A phenylalanine on a helix rich in acidic side chains marks this site on a DUF302 domain-containing protein from Rhodobacterales. The binder is a 77-residue minibinder. All structures and binding changes here are computational predictions, not observations.

Target: MFRPLALLCLLAGPVLAQDVVTYDTDQSFDDVLFGLENAIVDQGLVVSATSHVGEMLDRTRADVGSDVVLFEQAEVLSFCSAVVSRKVMEVDPLNIRFCPYDIFVFTSPDTPDQTTIGFRSFPEGAMKEVETLLDTITRAAIGLDD

Starting binder: MLSELRRMTLDQARDFAQRNPEAFREAVREMRDSMPGGRIQARYLRLLEEAGDPDSELFQILLEIFLRYVHRKEGLQ

Structure prediction before any mutation:
Amino acid sequence: MFRPLALLCLLAGPVLAQDVVTYDTDQSFDDVLFGLENAIVDQGLVVSATSHVGEMLDRTRADVGSDVVLFEQAEVLSFCSAVVSRKVMEVDPLNIRFCPYDIFVFTSPDTPDQTTIGFRSFPEGAMKEVETLLDTITRAAIGLDD
Amino acid sequence: MLSELRRMTLDQARDFAQRNPEAFREAVREMRDSMPGGRIQARYLRLLEEAGDPDSELFQILLEIFLRYVHRKEGLQ
Repeated sequence: MFRPLALLCLLAGPVLAQDVVTYDTDQSFDDVLFGLENAIVDQGLVVSATSHVGEMLDRTRADVGSDVVLFEQAEVLSFCSAVVSRKVMEVDPLNIRFCPYDIFVFTSPDTPDQTTIGFRSFPEGAMKEVETLLDTITRAAIGLDD
Repeated sequence: MLSELRRMTLDQARDFAQRNPEAFREAVREMRDSMPGGRIQARYLRLLEEAGDPDSELFQILLEIFLRYVHRKEGLQ
């Protein structure tokens, strides 16, 4: 016999299982990337590293025995905030595990006219401030910051 | 001016923009004007105006962002 409370918990759980936030746009990959770079600067931040994921996967595809093209283009931009990073690590120094902060941009070969931009979710608590910052930057990158 | 920057290497374009900051600003205005309703381009121009001094760290960061964008657009077309 199922408990009614257990059924309610199961129905609520799948909605909270999302661990990524993404947006799709008809803007080109290059326009989205330009918008992302200047949105990061507009927050007083600087890109500390860029990961050329699309180039790396294309270059190594045959070496690992694959014929699957995952992305037409894909980049991950990494950055930190001295103020926000210190704030969240003063609450819990193990929040270092989330540094640096990353925003990704990609186009898929099946839908090359659609660009996806996004970032990972963070746990409830202090790190939600970082998630809000990443969402602000991501929305600004594609012109949704009204 | 924008067409000239598109044909330069990144090193050449960086040298040109640093020695000719008003010509660089003009190239950015050409880009904005070619893309009507460009909120992202308008934000970039605002940031560039706030940076002001071509020797500032912010100006150098913005210059590199613009040059990468211009060269990516050229490479895709």

That phenylalanine is the target's F34. The binder's M31, I40, Y44, I65 and Y69 surround it, while basic side chains on helices 4 and 5 pair with nearby target acids.

## Variant 1

Changing I to R at position 40 and R to H at position 72 looks like a large step backward in predicted binding. No reliable complex emerges. Burying a charge where I40 meets target F34, G35 and I142 may be costly, as may losing R72's salt bridges to target D30 and E37.

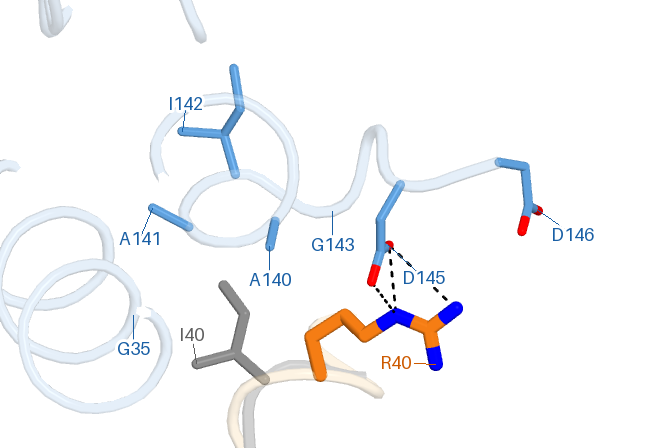
Position 40 changes from I (gray) to R (orange) near target G35, A140 and I142 (blue). Each close-up shows one of several predicted models, with close polar atoms joined by dashes; a bond that most other predictions lack is treated as absent in the text.

## Variant 2

The binder takes I to M at position 61 and L to W at position 62, and its predicted grip stays about the same. Position 61 trades target V46 for V41, and W62 only grazes the target. The binder repositions, with gains and losses that may cancel. Neither change is kept.

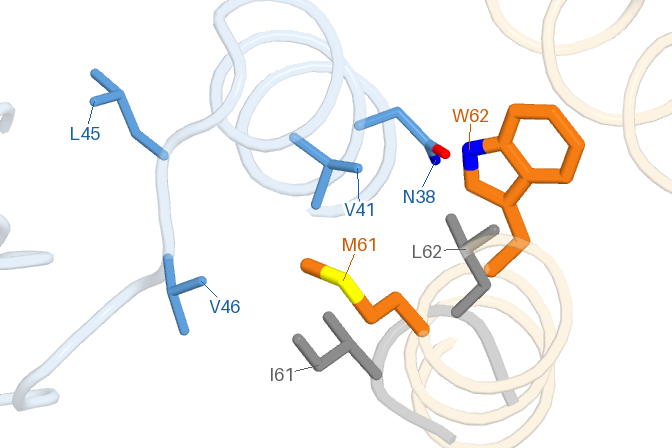
I to M at position 61 and L to W at position 62, near target V41 and V46.

## Variant 3

According to the model, R to H at position 46 with R to S at position 72 badly compromises binding. H46 loses the salt bridge to target D42. S72 still touches target D30 but cannot reach L33 or E37. Shorter, largely uncharged side chains seem a poor match for this acidic surface.

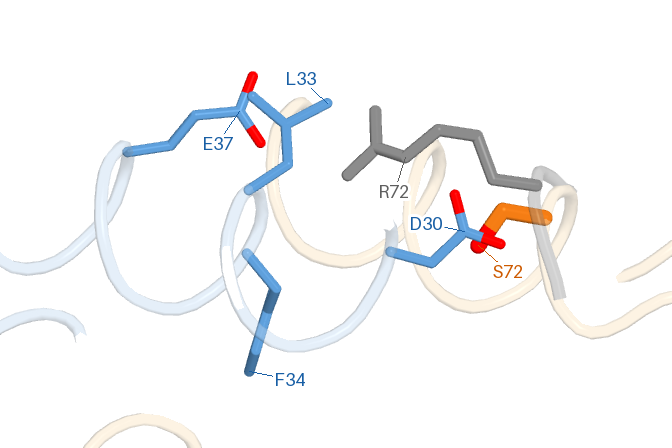
R to S at position 72, near target D30, L33 and E37.

## Variant 4

With Y to R at position 44 and L to A at position 58, the binder is predicted to be far poorer. R44 hydrogen-bonds to the target backbone at D31 and A141, but the binder moves, and its M31 and I40 leave target F34. Position 58 had little contact to lose, so the missing aromatic ring is the likelier cause.

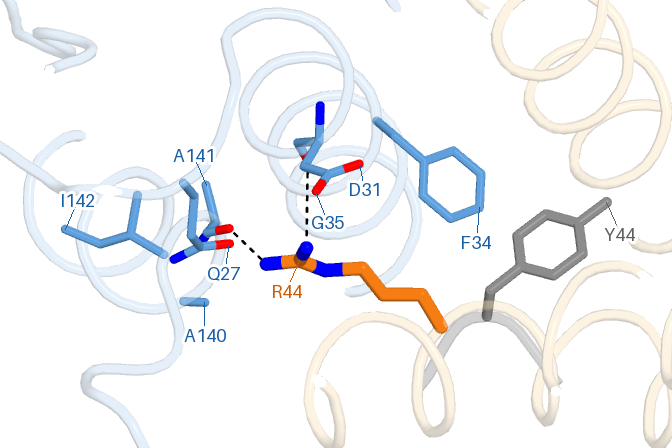
Y to R at position 44, near target D31, F34 and A141.

## Variant 5

R to V at position 39 with L to R at position 76 pushes predicted binding downward. Valine gives up the loop arginine's links to target G143 and D145. R76 gains a salt bridge to target D30, which apparently does not compensate.

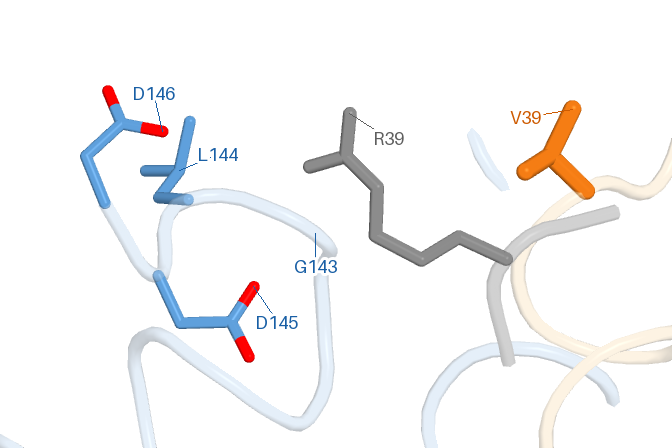
R to V at position 39, near target G143 and D145.

## Variant 6

The variant with R to F at position 43 and I to V at position 61 is a much weaker binder in the model. R43 hydrogen-bonds to target G35, N38 and A140 and pairs with D145. Phenylalanine can do neither, and rests against target F34 and N38 as the binder shifts. The shorter V61 hardly reaches the target.

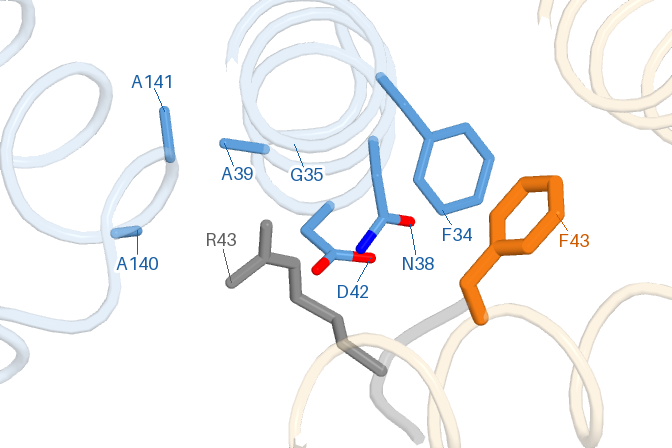
R to F at position 43, near target F34, N38 and A140.

## Variant 7

I to L at position 40 with R to F at position 72 looks like a major setback in predicted binding. The model cannot place the binder with confidence. Leucine branches differently against target F34 and G35, and phenylalanine puts a rigid ring between target D30 and E37. Either could be responsible.

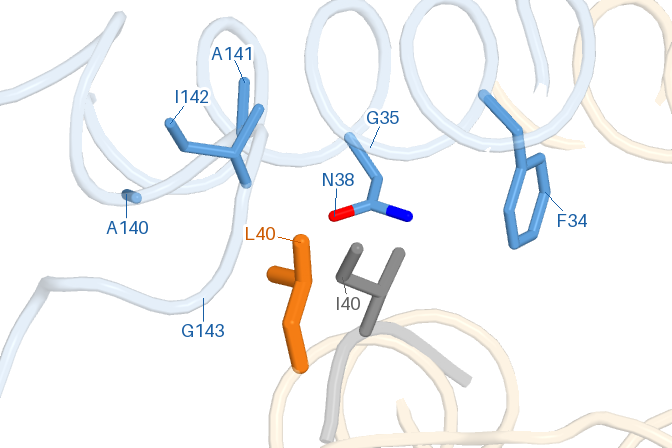
I to L at position 40, overlaid on the earlier pose near target F34, G35 and I142.

## Variant 8

The binder takes Q to R at position 41 and L to I at position 58, and its predicted grip loosens sharply. R41 lies against target D31 and F34, while I58 remains peripheral. The binder's M31 and I40 lose target F34, so the longer arginine may displace its neighbors.

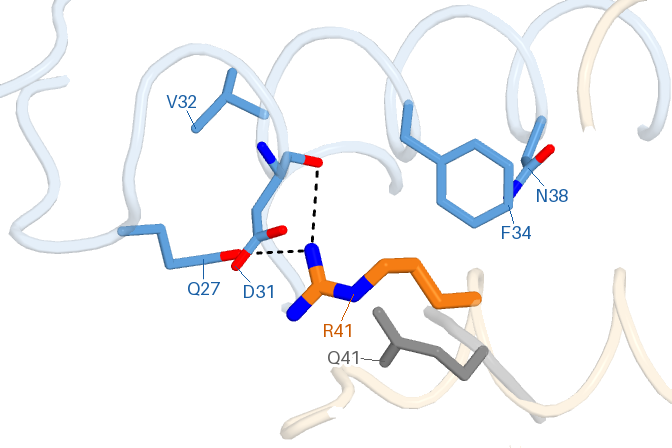
Q to R at position 41, near target D31 and F34.

## Variant 9

In the calculation, I to N at position 40 with I to A at position 65 severely compromises binding. No dependable pose is found. Both isoleucines cover target F34, and replacing them together removes hydrophobic surface from both binding helices.

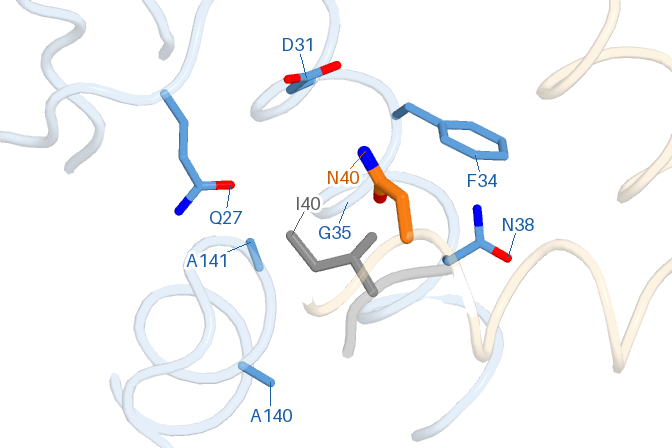
I to N at position 40, near target D31, F34 and G35.

## Variant 10

Y to M at position 69 and L to A at position 76 give what is predicted to be a far poorer binder. Its placement is uncertain. L76 has no lasting target contact, so suspicion falls on losing Y69, whose ring meets target F34 and whose hydroxyl can bond to D31.

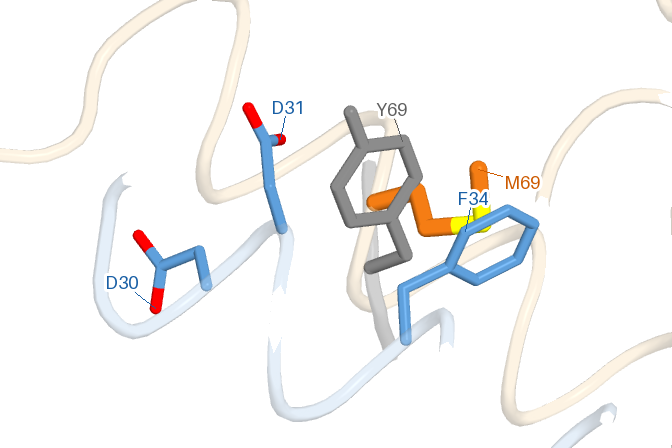
Y to M at position 69, overlaid on the earlier pose near target D30, D31 and F34.

## Variant 11

I to N at position 40 with R to M at position 72 pushes predicted binding upward. N40 stays against target F34 and G35 and adds hydrogen bonds to D31 and N38. M72 keeps contact with target D30 and L33 without arginine's salt bridges. N40 also appears in variant 9, suggesting that A65 is the problem there or that N40 needs M72. Both changes carry forward.

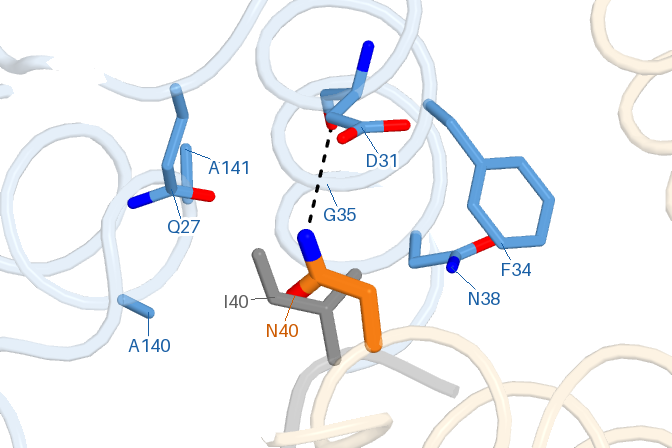
I to N at position 40, near target D31, F34 and N38.

## Variant 12

Against the new best design so far, L to F at position 47 with I to V at position 61 makes a much weaker binder in the model. F47 meets the same target residues as leucine, N38, V41 and D42, but V61 loses V46. The binder's N40 and F66 leave target F34, so the bulkier ring or the shorter valine may unsettle the fit.

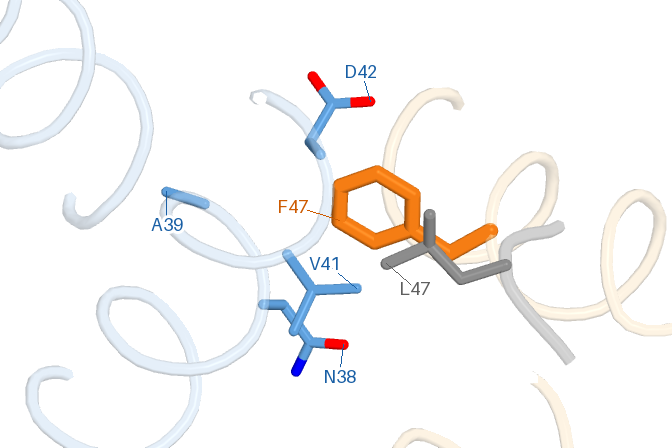
L to F at position 47, near target N38, V41 and D42.

## Variant 13

R to Q at position 46 with K to E at position 73 looks like a large step backward in predicted binding. The salt bridges to target D42 and D31 disappear, and E73 puts a negative charge beside D31. Repulsion plausibly adds to the cost.

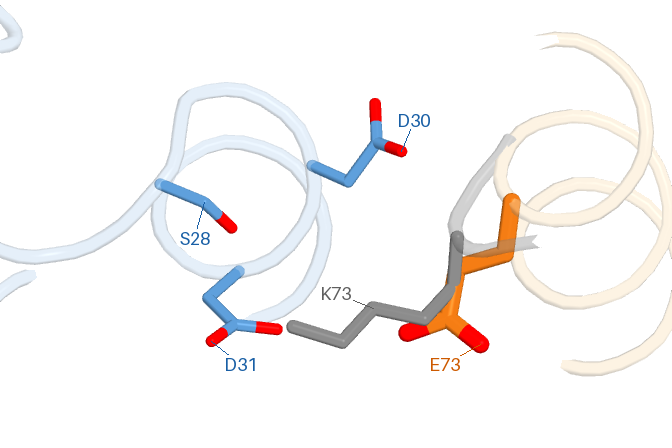
K to E at position 73, near target D30 and D31.

## Variant 14

The binder takes L to K at position 47 and H to R at position 71, and its predicted grip tightens. K47 exchanges leucine's packing for a salt bridge to target D42, while position 71 stays off the interface. The binder's N40 moves from target F34 toward Q27 and A140. The new charge pair is a plausible cause, though it is not isolated. Both changes are kept.

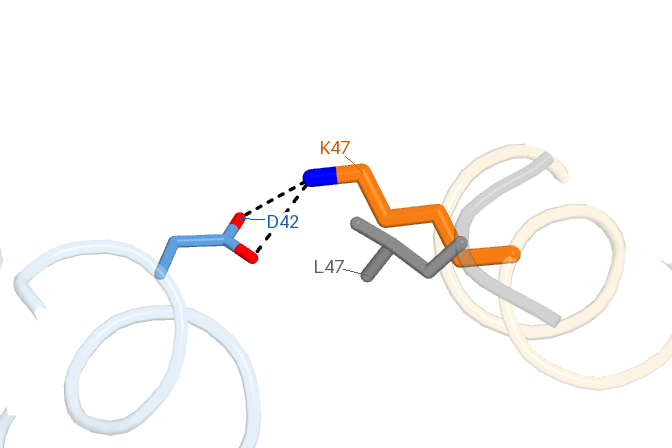
L to K at position 47 beside target D42, with the old binder overlaid on the new pose.

## Variant 15

The model has N to F at position 40 with Y to W at position 69 badly compromising binding. It finds no trustworthy arrangement. Phenylalanine cannot reproduce N40's hydrogen bonds to target Q27, A140 and A141, and tryptophan lacks the hydroxyl Y69 offers target D31. Both larger rings may also crowd the interface.

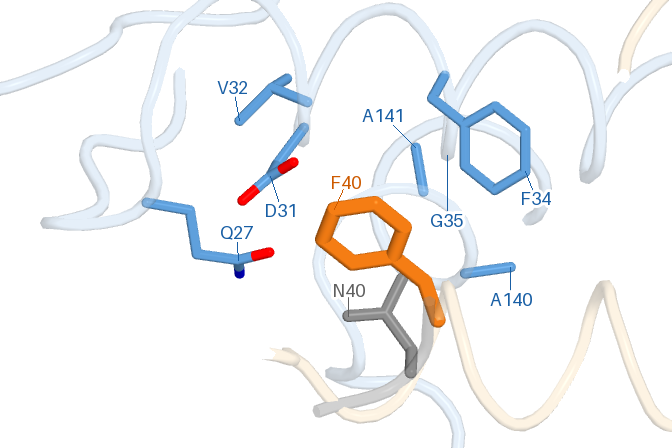
N to F at position 40, near target Q27, A140 and A141.

## Variant 16

M to L at position 35 and A to L at position 51 are predicted to give a better binder than the best design so far. Both sit in loops that stay clear of the target. The binder's L62 gains target V41 while its K73 loses target D30, but the contacts do not really explain the gain. Both changes carry forward.

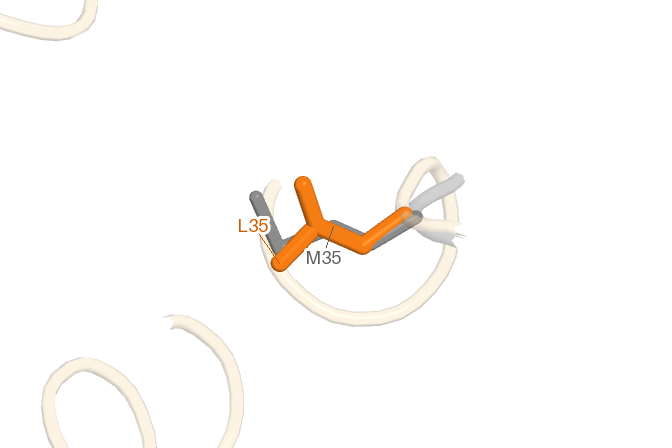
M to L at position 35, with no target residue close enough to draw.

## Variant 17

Y to H at position 44 with Y to L at position 69 pushes predicted binding far downward. The complex becomes unreliable. Both tyrosines touch target F34, and they hydrogen-bond to target A140 and D31 respectively. Histidine is shorter and leucine lacks a polar tip, so neither seems able to do both jobs.

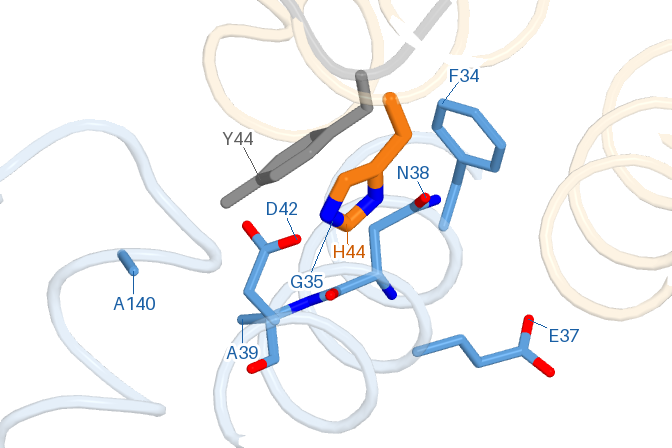
Y to H at position 44, overlaid on the earlier pose near target F34, N38 and A140.

## Variant 18

The variant with I to A at position 65 and Y to K at position 69 is a much weaker binder in the model, with no convincing pose. Lysine could in principle pair with target D31, but both changes strip cover from target F34.

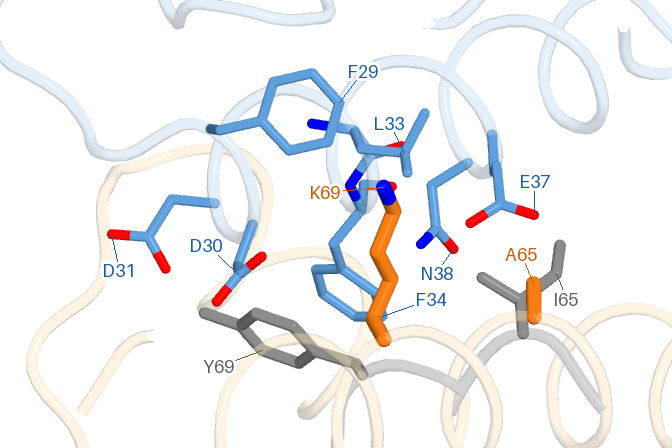
Y to K at position 69 and I to A at position 65, overlaid on the earlier pose near target D31, F34 and E37.

## What the target wants

The best design is variant 16, carrying L35, N40, K47, L51, R71 and M72. It has a confidently modelled interface and is predicted to bind far better than the start.

Final binder: MLSELRRMTLDQARDFAQRNPEAFREAVREMRDSLPGGRNQARYLRKLEELGDPDSELFQILLEIFLRYVRMKEGLQ

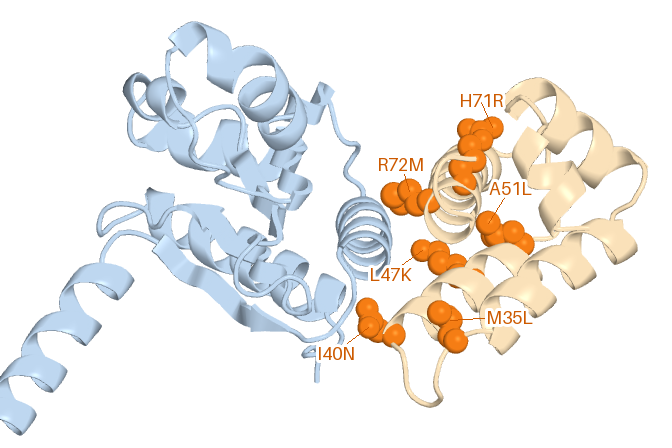
The final complex, with the target pale blue, the binder pale orange and changed side chains as orange spheres.

The predictions favor enclosing target F34 with the binder's Y44, I65 and Y69, with the tyrosines also supplying hydrogen bonds. At binder position 40 they favor a compact polar asparagine reaching target Q27 and the backbone of A140 and A141. Binder I61 and L62 cover target V41, and a flexible M72 lies against target L33.

Around this core they favor positive charge: the binder's R39 and K73 at target D31, R43 at D145, K47 at D42 and R68 at E37.

The predictions argue against replacing either tyrosine, shrinking binder positions 61 or 65, placing bulky residues at position 40, or facing target D31 with an acid. Because every variant combines two changes, these preferences for individual positions remain inferences.